# A nanobody against a Rieske domain protein from Pseudomonadota

A tyrosine stands out at this site, on a loop just beyond a short helix. The target is a Rieske domain-containing protein from Pseudomonadota, and the binder is a nanobody, numbered sequentially. All structures and binding effects here come from computer models, not measurements.

Target: MPFLRLDKLINLYDGYRKTLKIDSFEVLLMQEDGEVFVVQSRCPHREYPLERGVISNGVITCPWHNMAFDLKTGNHRGGVCDRLRIYEPVFQDNLVGIVVET

Starting nanobody: QVQLVESGGGLVQAGGSLRLSCAASGRTISSSPFAWFRQAPGKEREFVAAVLKTTLPGYADSVKGRFTISRDNAKNTVFLQMNSLKPEDTAVYYCAARGKDDNDGDGPPELYWGQGTQVTVSS

Predicted complex (target, then binder):
């Protein structure tokens, strides 16, 4: 299974955010409250960059139209928008990444 | 100011065990990584293990299953339990952590290194 490298583990800290392009898609790598998240880089609503979003209590809120998504499930809190794509972070050596099926 | 002090190194026979400690003083960020690196003579410093919080350890493949990293955030201390030691584990072991100097303001945390502790594994 291919492991797609995002960054070094030692580079992470609370408040970290980095948008990374992998072939044909982008992901947003973040750390908040000691937890690491990897999500699609753009809001499912109108593709506003989620790098500019606000994280509070396990929820990321896009600032454009205040669309809020649960970081564990990807579900929109209002239930009317497509789910936020969540990727499980994988740690290998001094690397954080994701595992994708080809 | 952030200071890291390693201890617990020494000489041990192959197959033996050692436990390294790294005590951090000054302002370190508890949700930031603590890490162990090592450097053998004539080689580049290489990653050994890191922990972001107690739930997210990472290990180099060469030590996986033999070494265990842990941290005590209340004491700002990280540990490396090294079992089944091999001569190729011989190196100076360094700890690293992110932290902030009291004079640095609100910028991103910086990476600090300890002075190192020698581990020698005889065959």
């Amino acid at each position: 299974m291919p492991f797609l490298r995002l960054d070094k583990l030692i580079n992470l800290y609370d408040g970290y955010r980095k948008t990374l392009k992998i072939d044909s898609f982008e992901v947003l790598l973040m750390q908040e409250d000691g937890e690491v998240f990897v999500v699609q880089s753009r809001c499912p609503h109108r593709e506003y960059p989620l790098e500019r979003g606000v994280i509070s209590n396990g929820v990321i809120t896009c600032p454009w139209h205040n669309m809020a998504f649960d970081l564990k499930t990807g579900n929109h809190r209002g239930g009317v928008c497509d789910r936020l794509r969540i990727y499980e972070p994988v740690f290998q050596d001094n690397l954080v990444g994701i595992v994708v099926e080809t | 100011q952030v200071q890291l002090v390693e201890s617990g190194g020494g000489l041990v026979q192959a197959g033996g065990s050692l436990r390294l400690s790294c005590a951090a003083s000054g302002r370190t960020i508890s949700s930031s990584p603590f890490a162990w690196f090592r450097q053998a003579p004539g080689k580049e410093r290489e990653f050994v293990a890191a922990v972001l919080k107690t739930t997210l350890p990472g290990y180099a493949d060469s030590v996986k299953g033999r070494f265990t990293i842990s941290r005590d955030n209340a004491k700002n201390t990280v540990f490396l339990q090294m079992n089944s030691l091999k001569p190729e584990d011989t190196a100076v072991y360094y700890c690293a952590a992110r932290g902030k100097d009291d004079n640095d303001g609100d910028g991103p945390p910086e990476l600090y290194w300890g002075q190192g502790t020698q581990v020698t594994v005889s065959s």

The tyrosine is the target's Y13, and the helix carries L9, I10 and N11. Initially, the binder's CDR3 lies against Y13 and the helix, while its framework meets the target's D93 and N94.

## Variant 1: P33->I and G107->R

The binder's P33, in CDR1, rests on the target's I10, while G107 in CDR3 makes no lasting contact. Computed binding goes up, and this becomes the running best. I33 covers both L9 and I10, and R107 finds no steady partner. The binder's K53 also gains a salt bridge to the target's D33, and its D61 leaves the like-charged D93. Better hydrophobic coverage plausibly helps, but neither edit is isolated.

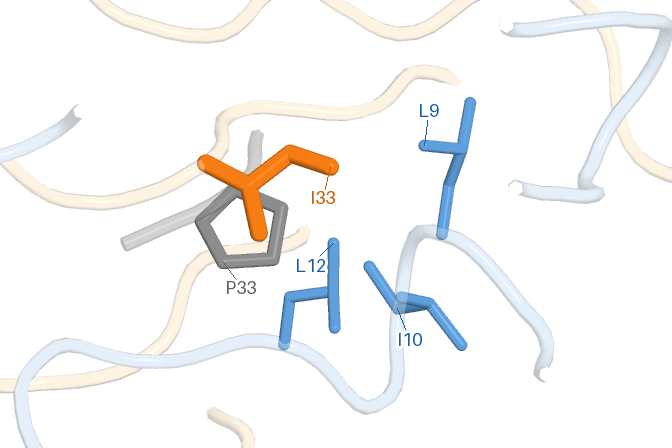
P33->I beside the target's L9, I10 and L12, with the old side chain gray, the new one orange and target residues blue. Each close-up shows one of several predicted models, with close polar atoms joined by dashes; the text goes by what most predictions agree on, which may be fewer bonds.

## Variant 2: R98->N

R98, in the binder's CDR3, hydrogen-bonds to the backbone of the target's I10. The edit is predicted to be deleterious and is dropped. Asparagine bonds to the backbone of both I10 and L12, but the binder loses contacts with Q31, F91 and Y13. The shorter side chain may require a shift that costs packing elsewhere.

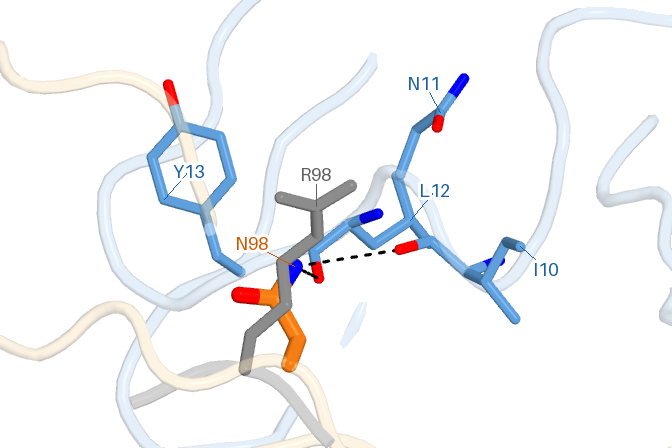
R98->N near the target's I10, N11, L12 and Y13.

## Variant 3: R98->N and P109->G

In CDR3, R98 holds the target's I10 backbone and P109 lies against Y13. Computed binding goes down sharply, so both residues stay. The complex is too uncertain to read contacts from, though glycine would remove the proline's surface and stiffness.

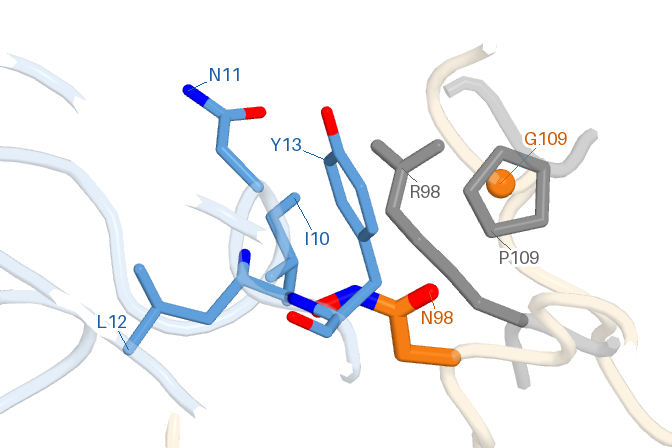
R98->N and P109->G with the target's I10 through Y13.

## Variant 4: G58->S and P108->T

G58 in CDR2 only grazes the target's L9 and D93, and P108 in CDR3 leans on Y13. The variant is predicted to bind more tightly and takes over as the running best. S58 reaches F91 and hydrogen-bonds to the D93 backbone, while T108 keeps the Y13 contact. Filling the space beside F91 is a reasonable explanation, although the threonine may contribute too.

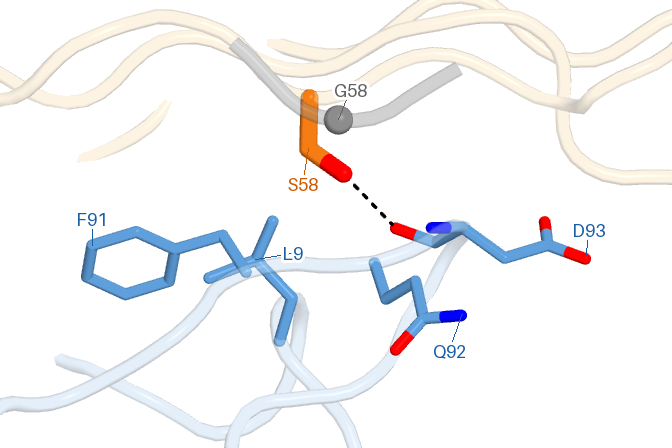
G58->S among the target's L9, F91, Q92 and D93.

## Variant 5: S31->R

The binder's S31, in CDR1, has no steady partner in the running best. The edit is predicted to be neutral and is not kept. Arginine merely brushes the target's D14 and Q31, apparently adding little.

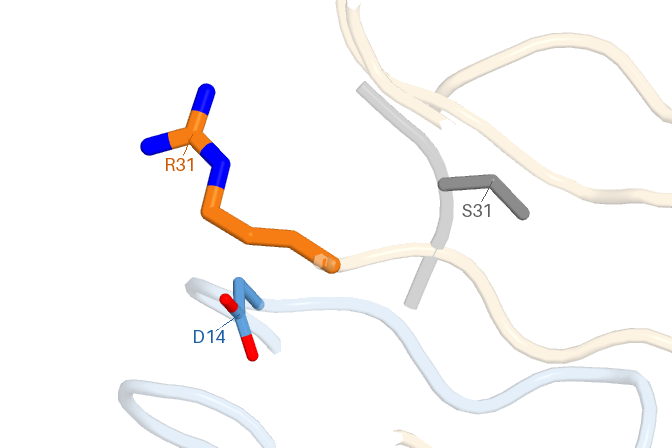
S31->R near the target's D14, with the old binder laid onto the new pose.

## Variant 6: R98->N and G99->V

The binder's R98 bonds to the target's I10 backbone and now also lies along N11 and Y13; its neighbor G99 has no stable contact. Computed binding hardly moves, and the running best stands. N98 bonds to the I10 and N11 backbone and touches Y13, while V99 stays unengaged. Valine may compensate by restricting the loop, but the background has also changed since variant 2.

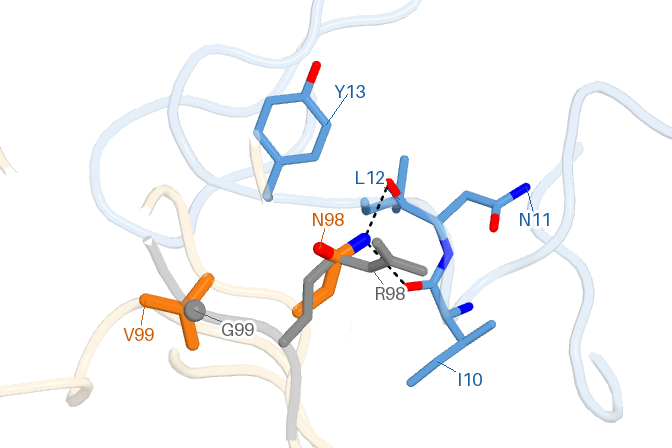
R98->N and G99->V near the target's I10 through Y13.

## Variant 7: R98->N and P109->G

This pair returns on the newer running best, where R98 holds the target's helix and both residues touch Y13. The predicted effect is negative, and the edits are discarded. N98 retains the I10 bond and the Y13 contact, but G109 only skims the tyrosine. Losing proline against an aromatic ring is probably part of the cost.

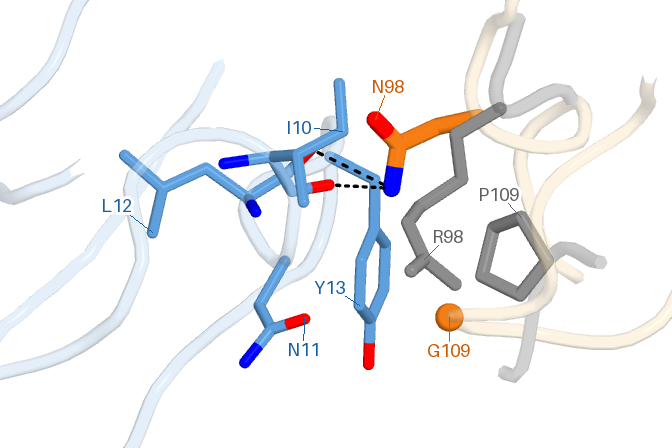
R98->N and P109->G beside the target's I10, N11, L12 and Y13.

## Variant 8: K53->G and L111->D

K53 in CDR2 forms a salt bridge, here with the target's D14, and touches G34. L111 in CDR3 covers the target's I10. The variant is predicted to bind far more weakly and is set aside. G53 has no charge to offer, D111 leaves I10, and the binder's R98 loses its backbone bond. Either the lost charge pair or a carboxylate beside a hydrophobic patch could be responsible.

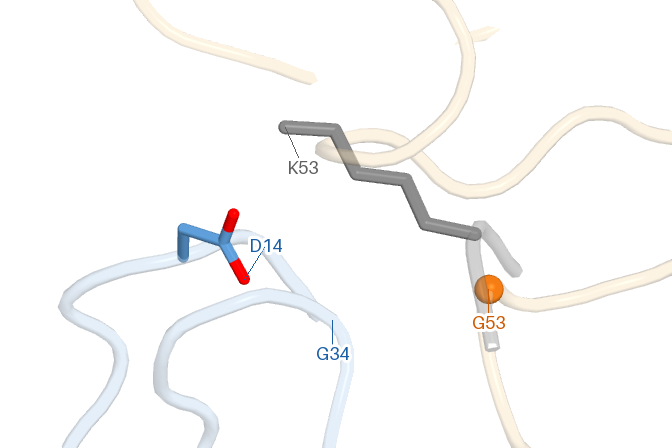
K53->G near the target's D14 and G34.

## Variant 9: T54->S and S58->L

In CDR2, T54 lightly touches the target's G34 and E35, while S58 meets F91 and bonds to the D93 backbone. The predicted effect is negligible, so neither edit is adopted. S54 bonds to the G34 backbone, and L58 contacts L9 and F91 but gives up the hydrogen bond. Hydrophobic contact seems to substitute for polar contact at 58.

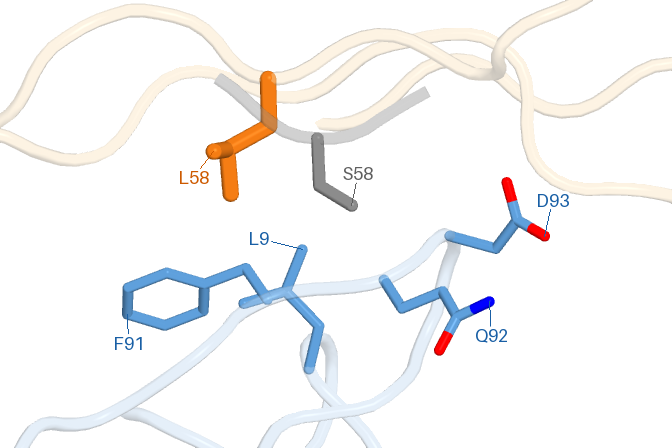
S58->L among the target's L9, F91, Q92 and D93.

## Variant 10: T54->L and R98->M

The binder's T54 sits loosely by the target's G34 and E35, and R98 engages I10, N11 and Y13. Computed binding goes down, leaving the running best in place. L54 settles against G34 and E35. M98 still lies along N11 and Y13 but lacks a polar donor for the I10 backbone, a likely cost, though the leucine may share the blame.

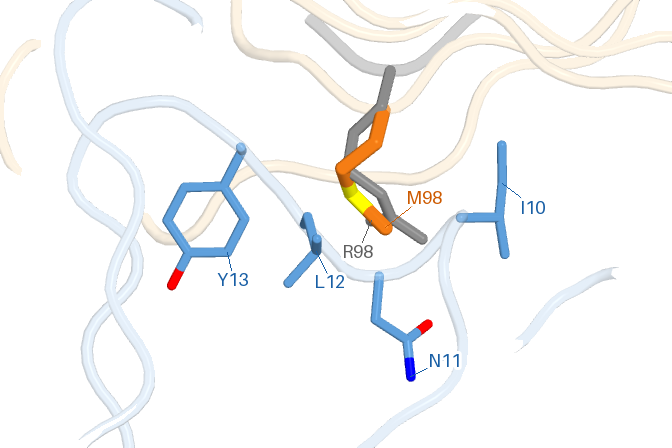
R98->M beside the target's I10 through Y13.

## Variant 11: R98->Y and P109->L

Both CDR3 residues flank the target's Y13, with R98 also bonded to I10. The pair is predicted to be strongly deleterious and is not retained. No reliable binding mode emerges, so crowding by the bulkier replacements is only a guess.

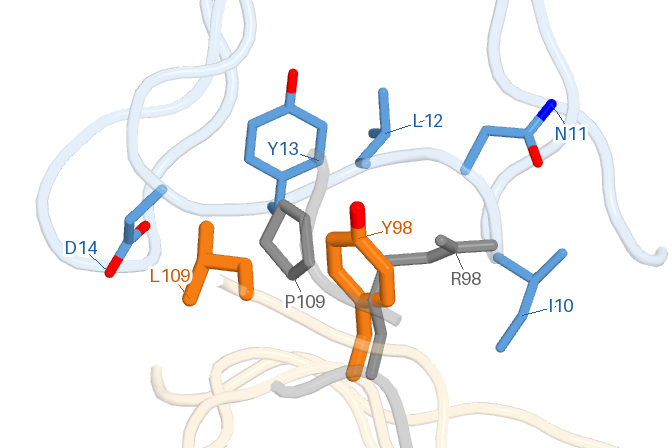
R98->Y and P109->L with the target's I10 through D14.

## Variant 12: R98->N and L111->D

The binder's R98 and L111 both engage the target's I10, through a backbone bond and hydrophobic contact respectively. The predicted effect is strongly negative, and the running best is unchanged. The model cannot place this binder with confidence. Since R98->N is tolerated in variant 6 and L111->D also appears in variant 8, suspicion falls on the aspartate.

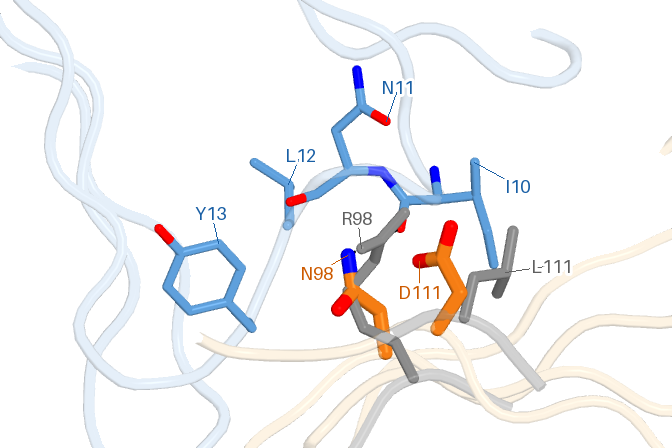
R98->N and L111->D near the target's I10 through Y13.

## Variant 13: L52->Y and T55->L

In CDR2, L52 rests against the target's F91, and T55 grazes G34 and F91. This variant is predicted to bind more weakly and goes no further. Y52 bonds to the L9 backbone and touches L9, L12, Q31 and F91, while L55 meets V36 and F91. However, the binder's K53 loses G34 and S58 loses F91, suggesting that the added bulk displaces its neighbors.

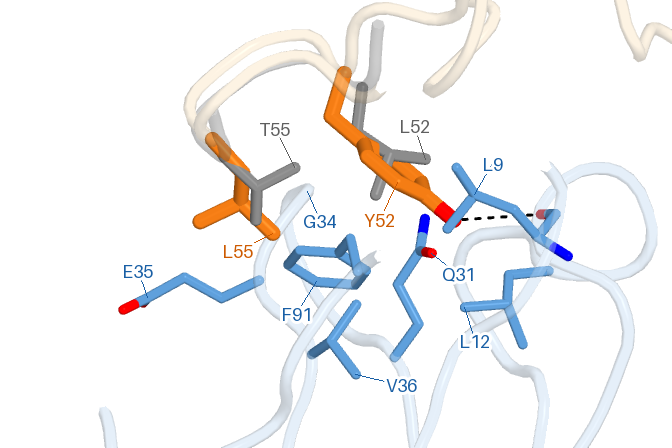
L52->Y and T55->L among the target's L9, L12, Q31, V36 and F91.

## Variant 14: T55->S

The binder's T55 has only glancing contact with the target's G34 and F91. Computed binding stays about level, and threonine remains. Serine sits against F91 while the binder's K53 slips off G34, apparently an even exchange.

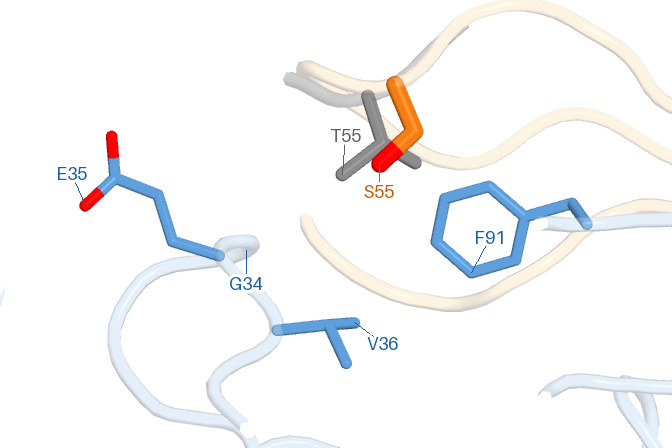
T55->S near the target's G34, E35, V36 and F91.

## Variant 15: T54->S

T54, at the fringe of the target's G34 and E35, now changes alone. The edit is predicted to be neutral and is not carried forward. Serine again bonds to the G34 backbone, perhaps just replacing a bond to water. This suggests that S58->L in variant 9 is roughly neutral too.

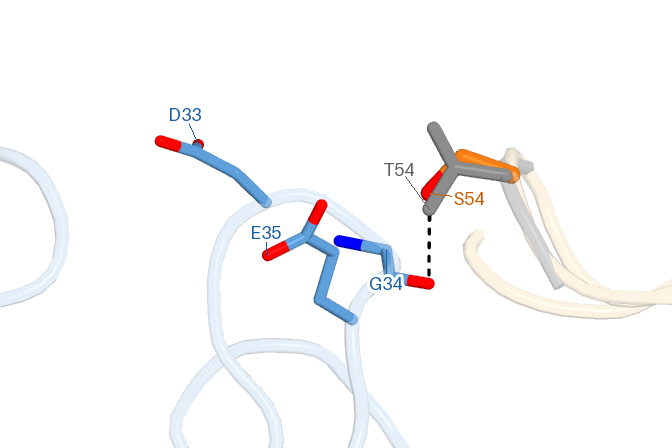
T54->S beside the target's D33, G34 and E35.

## Variant 16: L56->I

L56 in CDR2 scarcely reaches the target's F91. The edit is predicted to be beneficial, giving a new running best. Isoleucine nestles against the ring, probably because branching nearer the backbone fits better here. Elsewhere, the binder's I33 trades I10 for L12, L52 reaches L9, and R98 bonds to N11.

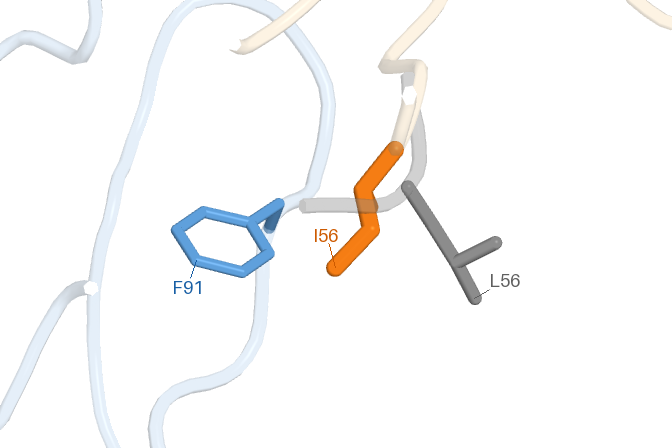
L56->I next to the target's F91.

## Variant 17: S31->R

The binder's S31 now lies just within reach of the target's D14 and Q31. Computed binding goes down, so serine stays. Arginine forms a salt bridge with D14, and the contacts do not explain the loss.

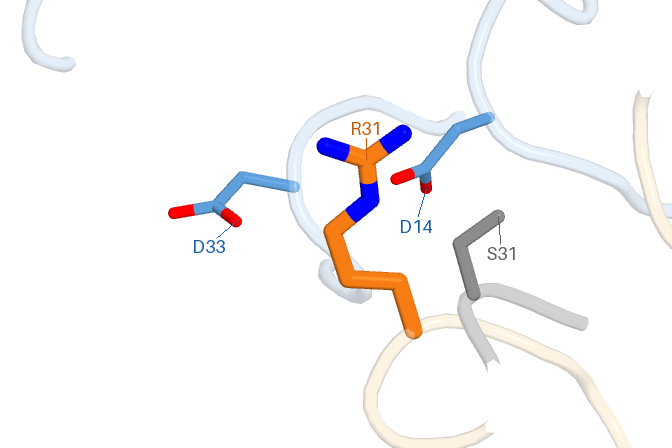
S31->R near the target's D14 and D33.

## What this target wants

The best design overall is variant 16, carrying P33->I, G58->S, G107->R, P108->T and L56->I. It is predicted to bind far more tightly than the start, with moderate confidence in the modelled interface.

Final nanobody: QVQLVESGGGLVQAGGSLRLSCAASGRTISSSIFAWFRQAPGKEREFVAAVLKTTIPSYADSVKGRFTISRDNAKNTVFLQMNSLKPEDTAVYYCAARGKDDNDGDRTPELYWGQGTQVTVSS

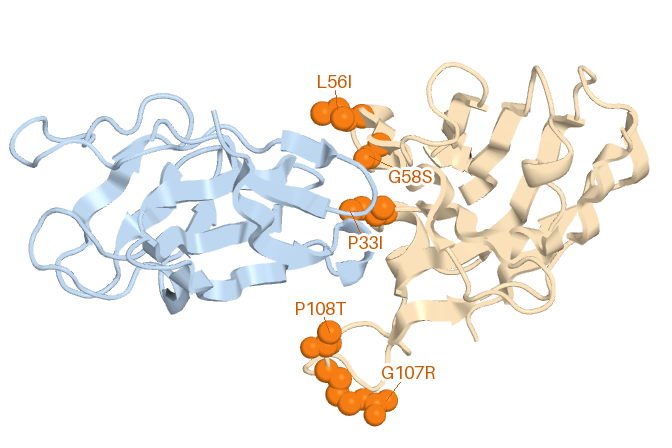
The final complex, with the target pale blue, the binder pale orange and side chains that differ from the start as orange spheres.

The predictions favor aliphatic cover for the target's L9, I10, L12 and F91, supplied by the binder's I33, L52, I56 and L111. Of the retained edits, only L56->I is isolated. Binder position 58 accepts serine or leucine against F91, and 54 and 55 accept serine or threonine. The binder's F47 and Y59 hold the target's D93 loop.

In CDR3, the predictions favor a donor at 98 for the target's I10 backbone, with arginine more dependable than asparagine, and P109 beside T108 against Y13. They also support keeping the binder's K53 near the target's acidic D14 and D33.

They argue against aspartate at binder position 111, replacing P109, and enlarging 52 and 55 together, though all this comes from paired edits. Arginine at 31 brings no predicted benefit, even when it forms a salt bridge.